# A helical minibinder for a PTS system IIA component

Target, the Glc-family PTS system IIA component from Sharpea: MFHLFNRKKEDLIVAPFDGEMFSITKVNDPVFAQKMMGDGIALKSTKDKLTVCAPATGQLEVLFNTGHAFGIALESGVKVLVHIGLDTVNAQGDGFKVLNKKQGDFVKALDPIVEVDLVKLSKDYDTTVMVVVTEAAGKQITFKKPMHVALGDSLIQ

Starting minibinder, 66 residues: GYLTPEEKEALIFELFARFRREFPGVDSDETEMLKILFRHIANAAGPLTREEFVRYFEHVIRTLLL

Structure prediction before any mutation:
């Protein structure tokens, strides 16, 4: 049955950077930890400067000009939000640089979206990154258990 | 009772009109991005009363814009 292999490609959600993956329920913000925005995972990087890449292929439907969050609509109807840090909207774009992308652009998984100065941000903010499925489109999406991930590794089982 | 899809859309419009009045310094493009995202999240959340929808809005706004 070739449909199983095609489903893997259609639903692929990958690590947007090298990091330590842990449960969304451990995030120090109840909106994320209680899954009010959807099921997902958290990632933590140890780098000084981080490039956050697209975790999926689709339309960049949401891109905040402050660079702290963006959302991708996959062709299947699945929608994924990447939120960079906690309360980081309050940085007002300081420490974020959007990398030649605009709201509405088509992006492929692993395309660079935003560059983040983690040294600058970590002075005032928790720099945990959340990858959340905001719309599952009737698909069963199960995230992997806590582990180290490299850029492009699948986040889902 | 629970909001219909039409009532949800009307309430989204009302809540964002109120938000723009209360926080006039927030950039209009950021507010529009939040509206797009909130519409997706709210439509996926399942049945909500008006009061539950307003509380949900307040939590999401705090996380993404405030």
């Amino acid at each position: 049955m070739f449909h199983l292999f095609n489903r893997k490609k259609e639903d692929l959600i990958v690590a947007p950077f090298d990091g330590e993956m842990f449960s969304i329920t451990k995030v120090n913000d109840p909106v994320f930890a209680q899954k009010m925005m959807g099921d997902g995972i958290a990632l933590k990087s140890t780098k000084d400067k981080l490039t956050v890449c697209a975790p999926a292929t689709g339309q960049l439907e949401v891109l905040f000009n402050t660079g702290h969050a963006f959302g991708i609509a996959l062709e299947s109807g699945v929608k994924v939000l990447v939120h960079i840090g906690l309360d980081t909207v309050n940085a007002q774009g300081d420490g974020f640089k959007v990398l030649n992308k605009k709201q509405g652009d088509f992006v492929k998984a692993l395309d660079p979206i935003v560059e983040v100065d983690l040294v600058k941000l970590s002075k005032d903010y928790d720099t945990t990154v959340m990858v959340v499925v905001t719309e599952a489109a009737g698909k069963q999406i199960t995230f992997k258990k806590p582990m180290h991930v490299a850029l492009g590794d699948s986040l889902i089982q | 009772g629970y909001l219909t899809p039409e009532e949800k859309e009307a309430l989204i419009f009302e809540l964002f009109a109120r938000f723009r009045r209360e926080f006039p310094g927030v950039d209009s493009d950021e507010t529009e991005m939040l509206k797009i995202l909130f519409r997706h999240i709210a439509n996926a959340a399942g049945p909500l009363t008006r009061e539950e929808f307003v509380r949900y809005f307040e939590h999401v706004i705090r996380t993404l814009l405030l």

The site is a largely hydrophobic surface formed by the target's V31, F32, M36, M37, V62, F64 and L81, with polar neighbors including E61, N65, K79 and T134. Binder helix 2 runs from E30, beside target F64 and N65, to H40 and I41, near target K79 and T134. Binder helix 3 lies over target V31, F32, M36 and M37.

All structures and changes in binding described here are predictions of a computational model, rather than experimental observations. Each variant is made from and compared with the parent sequence, meaning the best design so far.

## Contacts around target M36 and F64

The first variant, Y56L in helix 3, has lower predicted affinity. In the parent sequence, the tyrosine rests against target M36 and hydrogen-bonds to its backbone. Leucine is shorter and lacks the hydroxyl, which may explain the cost, although the variant cannot be placed reliably on the target. Y56 stays.

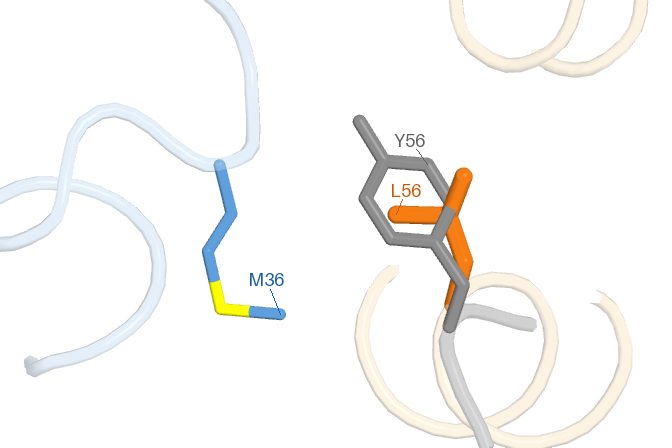
Y56L beside target M36, with the old side chain in gray, the new one in orange and the target in blue. Throughout, dashed lines are the polar contacts of just the one model drawn; the text goes by what most predictions agree on, which may be fewer bonds.

E30D, in helix 2, is predicted to be strongly beneficial. Both acids touch target F64 and N65, but aspartate also hydrogen-bonds to the N65 backbone. In helix 3, binder L64 gains contact with target H83, and binder L65 with target F64. Since the charge is unchanged, the likely advantage is length: a side chain shorter by one methylene may let both helices settle better. D30 enters the parent sequence.

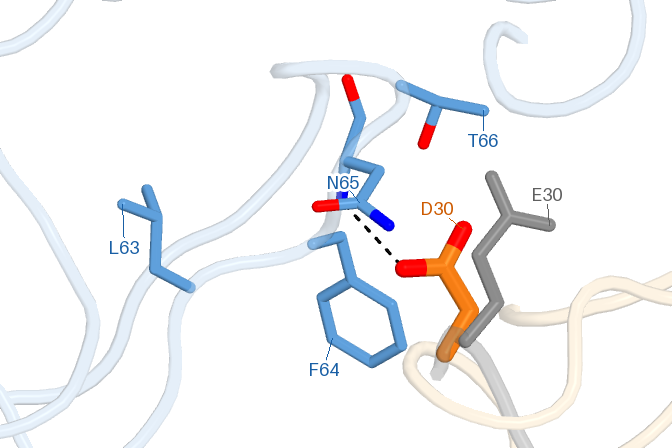
E30D with target L63, F64, N65 and T66.

One turn along helix 2, L34A lowers predicted affinity. Leucine leans on target F64, whereas alanine makes no lasting contact. Binder D27 and D30 also lose their hydrogen bonds to target N65, and D30 leaves target F64. New contacts at binder I36 and H40 suggest that the helix shifts, at the expense of its hold on this loop. The parent sequence is unchanged.

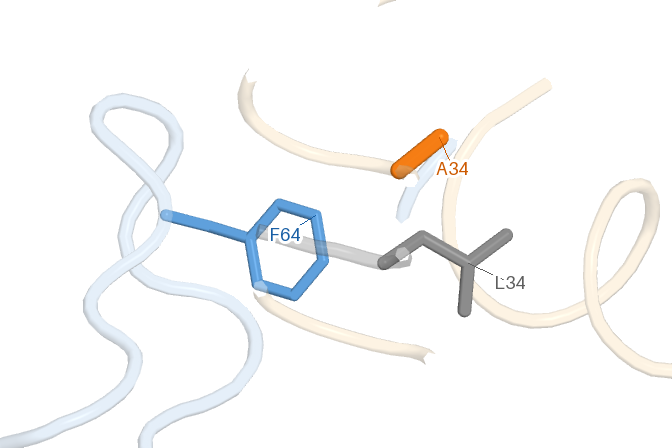
L34A next to target F64.

## The middle of the site and its surroundings

Combining L37R and I41W in helix 2 is predicted to be strongly deleterious. The original side chains together cover target M37, L81 and T134, and the variant has no dependable bound structure. Burying a charge is costly, as is forcing a large ring into a small space, so either edit could be responsible. Neither is kept.

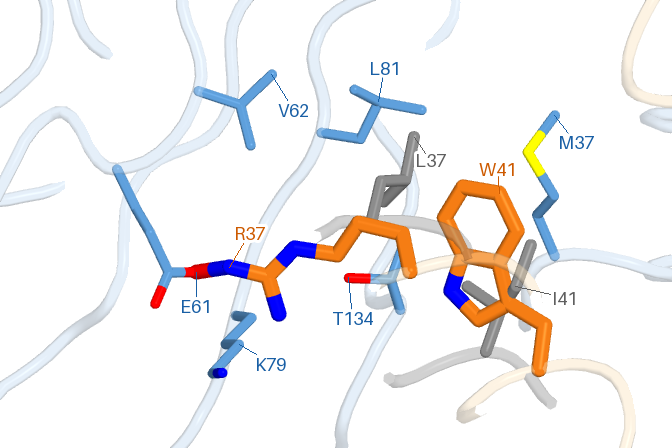
L37R and I41W among target M37, E61, V62, K79, L81 and T134.

R55H, in helix 3, is predicted to be neutral. Neither side chain engages the target consistently, which probably explains the tolerance. Binder H59 picks up a contact with target V31, to no evident benefit, and the parent sequence retains R55.

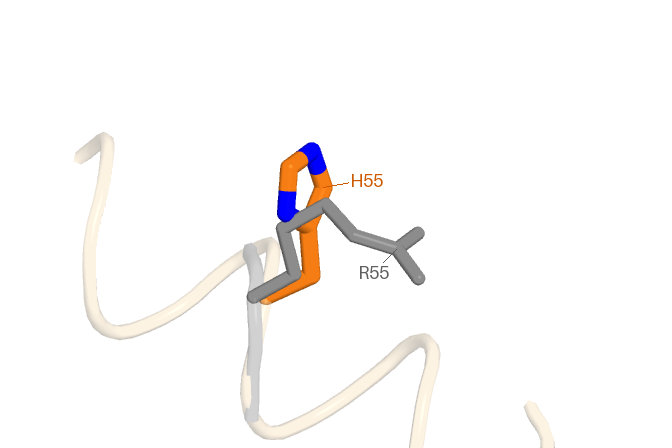
R55H, with no target residue near enough to be drawn.

With L64Y, near the end of helix 3, predicted affinity is much lower. Leucine fits against target M37 and H83 while its backbone hydrogen-bonds to target H68. The variant's placement is uncertain, but a longer, rigid side chain with a polar tip plausibly fits this space poorly. L64 remains.

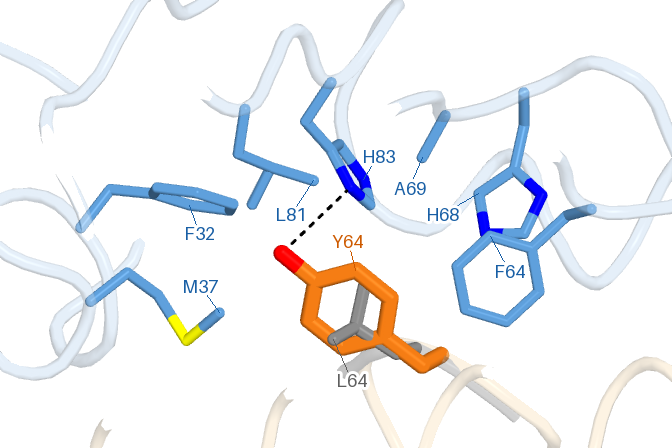
L64Y among target F32, M37, F64, H68, L81 and H83.

## Helix 2 along the target's strands and loops

I41L gives higher predicted affinity. Both isomers touch target M37 and T134. Nearby, target T134 loses contact with binder L37 and gains it with binder H40, which gives up its hydrogen bond to target K79. These exchanges do not clearly explain the gain, though leucine branches farther from the backbone and generally suits a helix better. L41 joins D30 in the parent sequence.

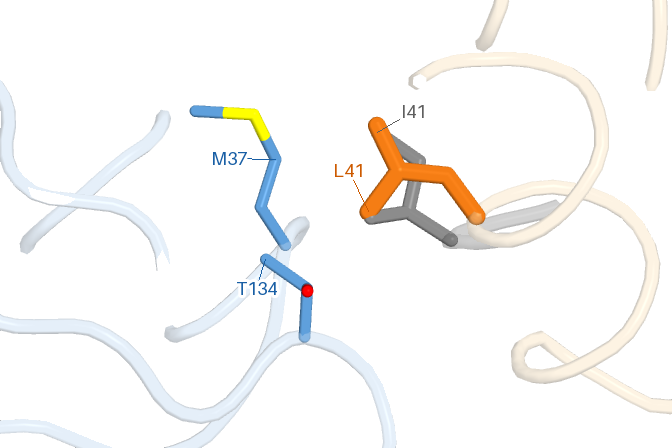
I41L beside target M37 and T134.

The neighboring edit H40T is predicted to be deleterious. Both residues touch target K79 and T134, but the hydrogen bond moves from T134 to K79. Farther away, binder L37 gains contact with target V62 and F64, while binder D30 loses its hold on target F64 and N65. The cost may therefore arise at a distance from the edit. The variant is set aside.

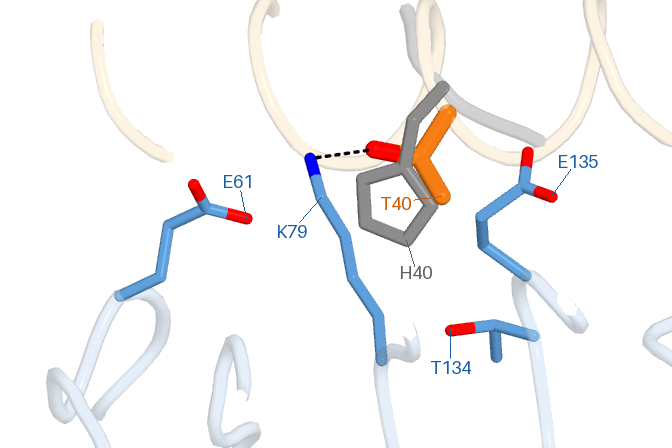
H40T with target E61, K79, T134 and E135.

For A44K, a turn farther along, predicted affinity is lower. Alanine only grazes target T134 and E135, while lysine reaches E135 and forms a salt bridge. Binder H40 also shifts its hydrogen bond to the backbone of target T134. An ion pair at the rim may fail to repay the cost of restraining a flexible side chain and displacing water. A44 is retained.

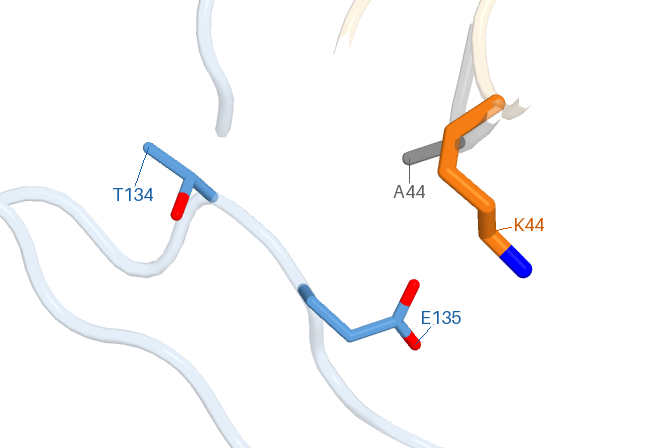
A44K near target T134 and E135.

Back at the other end of the helix, D30H makes predicted affinity much lower. Aspartate sits against target F64 and hydrogen-bonds to the backbone of target N65, while histidine yields no trustworthy arrangement of the complex. Together with the glutamate comparison, this suggests that the loop prefers a compact hydrogen-bond acceptor. D30 stays.

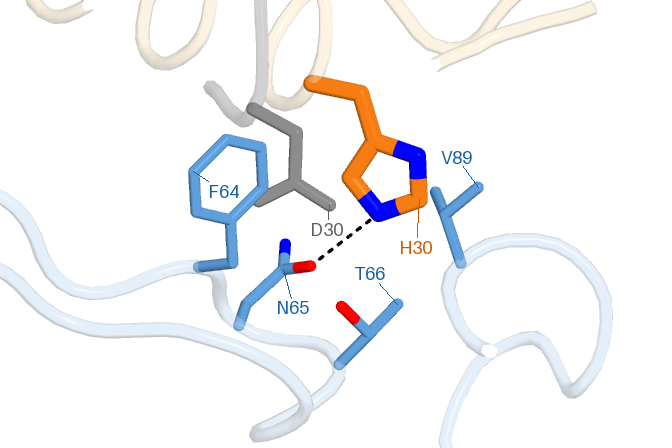
D30H with target F64, N65, T66 and V89.

A variant pairing M33Q in helix 2 with H59R in helix 3 is predicted to be deleterious. Glutamine preserves methionine's contacts with target V62, L63, F64 and Q103 and adds a hydrogen bond to the L63 backbone. Arginine keeps histidine's contact with target M36 but loses target V31. The cost could come from a polar amide on a mostly nonpolar patch, from the arginine, or from both. Neither edit is carried forward.

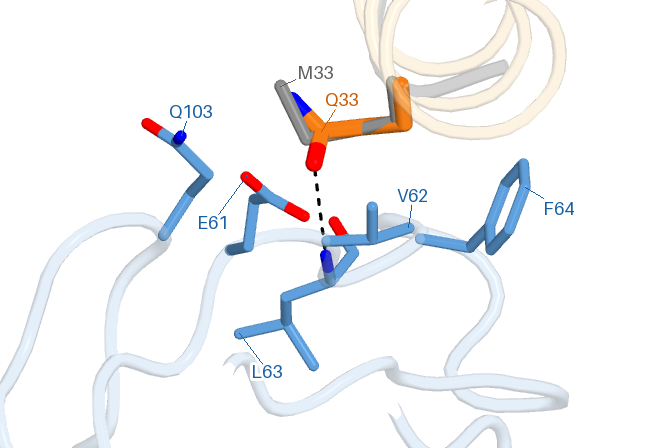
M33Q among target E61, V62, L63, F64 and Q103.

When L34A and H40T are made together, predicted affinity is higher. Alanine now touches target F64, as leucine does, and threonine again trades the hydrogen bond to target T134 for one to target K79. Binder L64 loses contact with target H83, but D30 keeps the loop contacts that it loses with either edit alone.

Each edit is predicted to be deleterious separately, although L34A alone is assessed without L41. Perhaps shrinking both side chains lets the helix approach evenly, whereas shrinking just one tilts it. The effects of edits on a shared helix need not add up. Both enter the parent sequence.

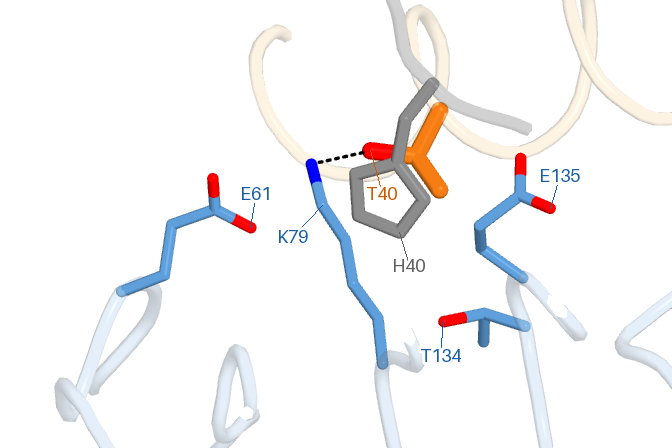
H40T beside target E61, K79, T134 and E135.

## Helix 3 and its neighbors at the interface

H59Y with L64Q, both in helix 3, lowers predicted affinity. Tyrosine keeps the contact with target M36 and adds target V31. Glutamine leaves leucine's partners, target M37 and F64, for target V31, F32 and H83, and hydrogen-bonds to target D29 and D87. Meanwhile binder T63 loses target F32, and the binder L66 backbone loses its bond to target N90. The new polar contacts may not compensate for displaced hydrophobic packing, though the two edits cannot be judged separately. The parent sequence stands.

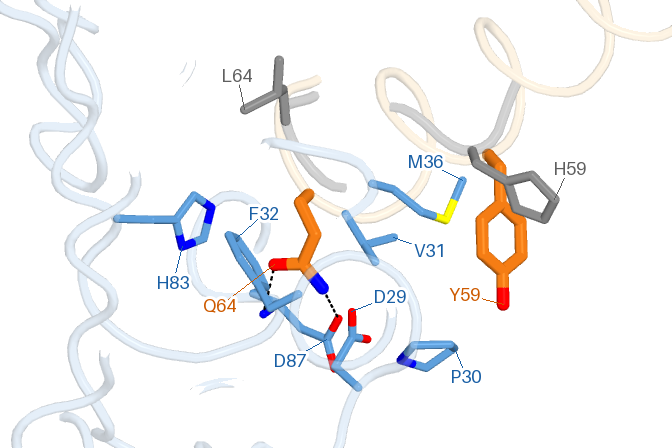
L64Q and H59Y with target D29, V31, F32, M36, H83 and D87.

T63V in helix 3 and L66R at the C-terminus are together predicted to be neutral. Valine retains threonine's contact with target F32, adds target V31 and H83, and bonds to H83 through its backbone. Binder residue 66 still bonds to target N90 through its backbone, an interaction that needs no particular side chain. The added contacts bring no clear net gain, and the pair is not adopted.

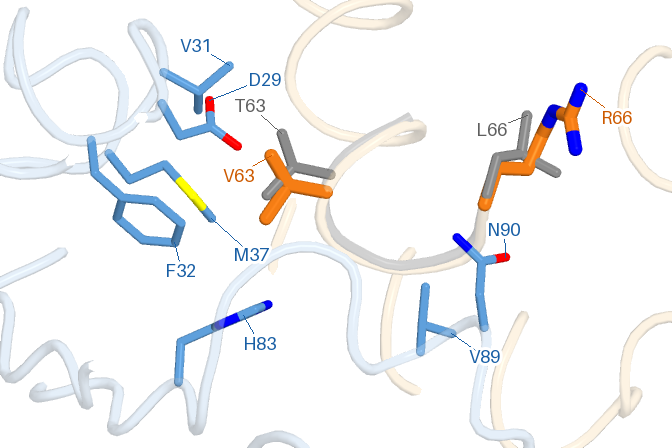
T63V and L66R with target V31, F32, H83, V89 and N90.

Predicted affinity is lower for M33Q combined with Y56R. Glutamine hydrogen-bonds to target Q103 and the target L63 backbone, where methionine only packs. Arginine still touches target M36 but lacks tyrosine's bond to its backbone. Binder D30 gains a bond to target T66, while binder D27 loses its bond to target N65. The result fits the earlier hints that M33 and Y56 suit their places, without isolating either. Both are retained.

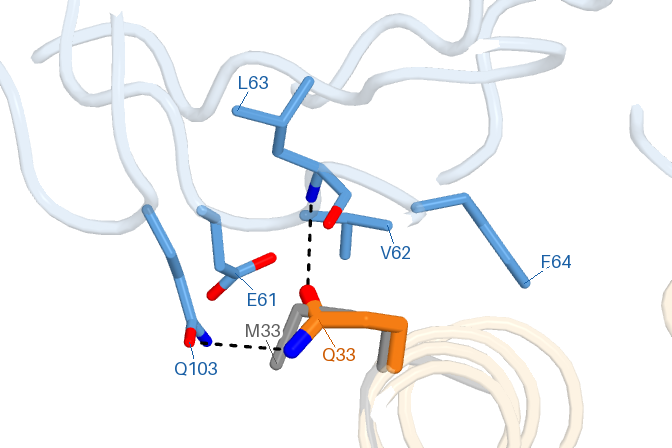
M33Q beside target E61, V62, L63, F64 and Q103.

The adjacent edits L64F and L65Q are predicted to be strongly deleterious. The new phenylalanine keeps contact with target M37 and F64 and adds target H83, but its backbone no longer bonds to target H68. Binder L65 rests on target F64, whereas glutamine merely brushes target V89. Crowding by the ring, lost cover over target F64, or both may account for the drop. The leucines stay.

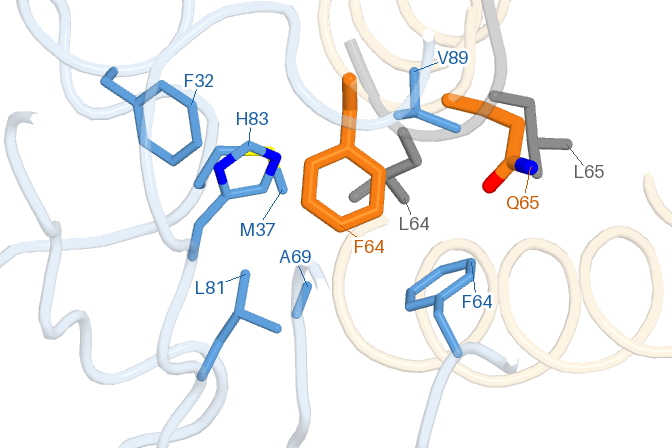
L64F and L65Q among target F32, M37, F64, L81, H83 and V89.

With A34L in helix 2 and L64S in helix 3, predicted affinity is much lower. Binder residue 34 touches target F64 either way. Serine gives up leucine's contacts with target M37, F64 and H68, moves against target V31 and F32, and hydrogen-bonds to target D29 and, through its backbone, H83. Binder T63 and L66 lose target F32 and N90, respectively. The resemblance to the L64Q variant suggests that a polar residue here displaces the helix end, but A34L also restores the L34 and T40 pairing disfavored earlier. Neither edit is kept.

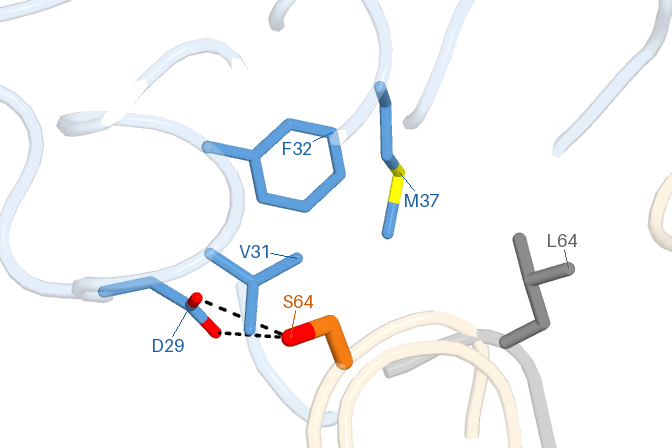
L64S with target D29, V31, F32 and M37, with the old binder overlaid on the new pose.

## The interface as a whole

The best design carries E30D, L34A, H40T and I41L, and its predicted affinity is much higher than that of the start. Its interface is modelled with confidence.

Final sequence: GYLTPEEKEALIFELFARFRREFPGVDSDDTEMAKILFRTLANAAGPLTREEFVRYFEHVIRTLLL

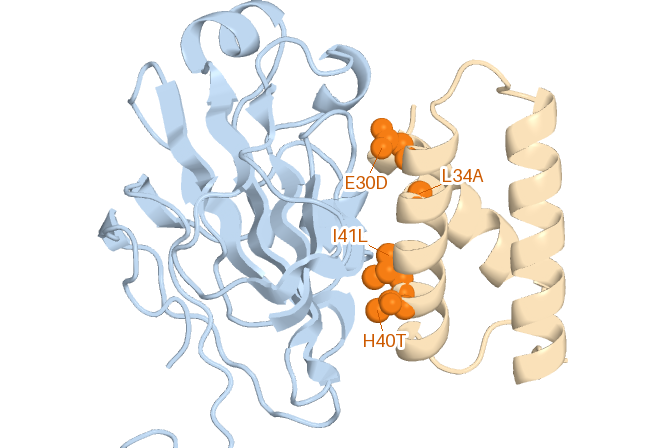
The whole final complex, with the target in pale blue, the binder in pale orange and the side chains that differ from the start as orange spheres.

On helix 2, the predictions favor a short hydrogen-bond acceptor, aspartate, at position 30 against the backbone of target N65 and T66. They favor leucine over isoleucine at 41, against target M37 and T134, and small side chains at 34 and 40 as a pair, with alanine on target F64 and threonine bonding to target K79. Nonpolar M33 and L37 appear to suit the surface around target V62, although that evidence comes only from combined edits.

On helix 3, the predictions favor tyrosine at 56, where it bonds to the backbone of target M36, and leucine at 64 against target M37 and F64, with binder L65 alongside. Every variant with an aromatic or polar residue at binder position 64 has lower predicted affinity, though only tyrosine is tried alone. Positions 55, 63 and 66 appear more tolerant of the edits tried.

The predictions argue against adding bulk or charge to the hydrophobic center, and against trading nonpolar packing for extra hydrogen bonds. Even a new salt bridge at the rim does not ensure a gain. They favor side chains sized so that both helices rest on the hydrophobic surface while D30 keeps its hold on the target's loop.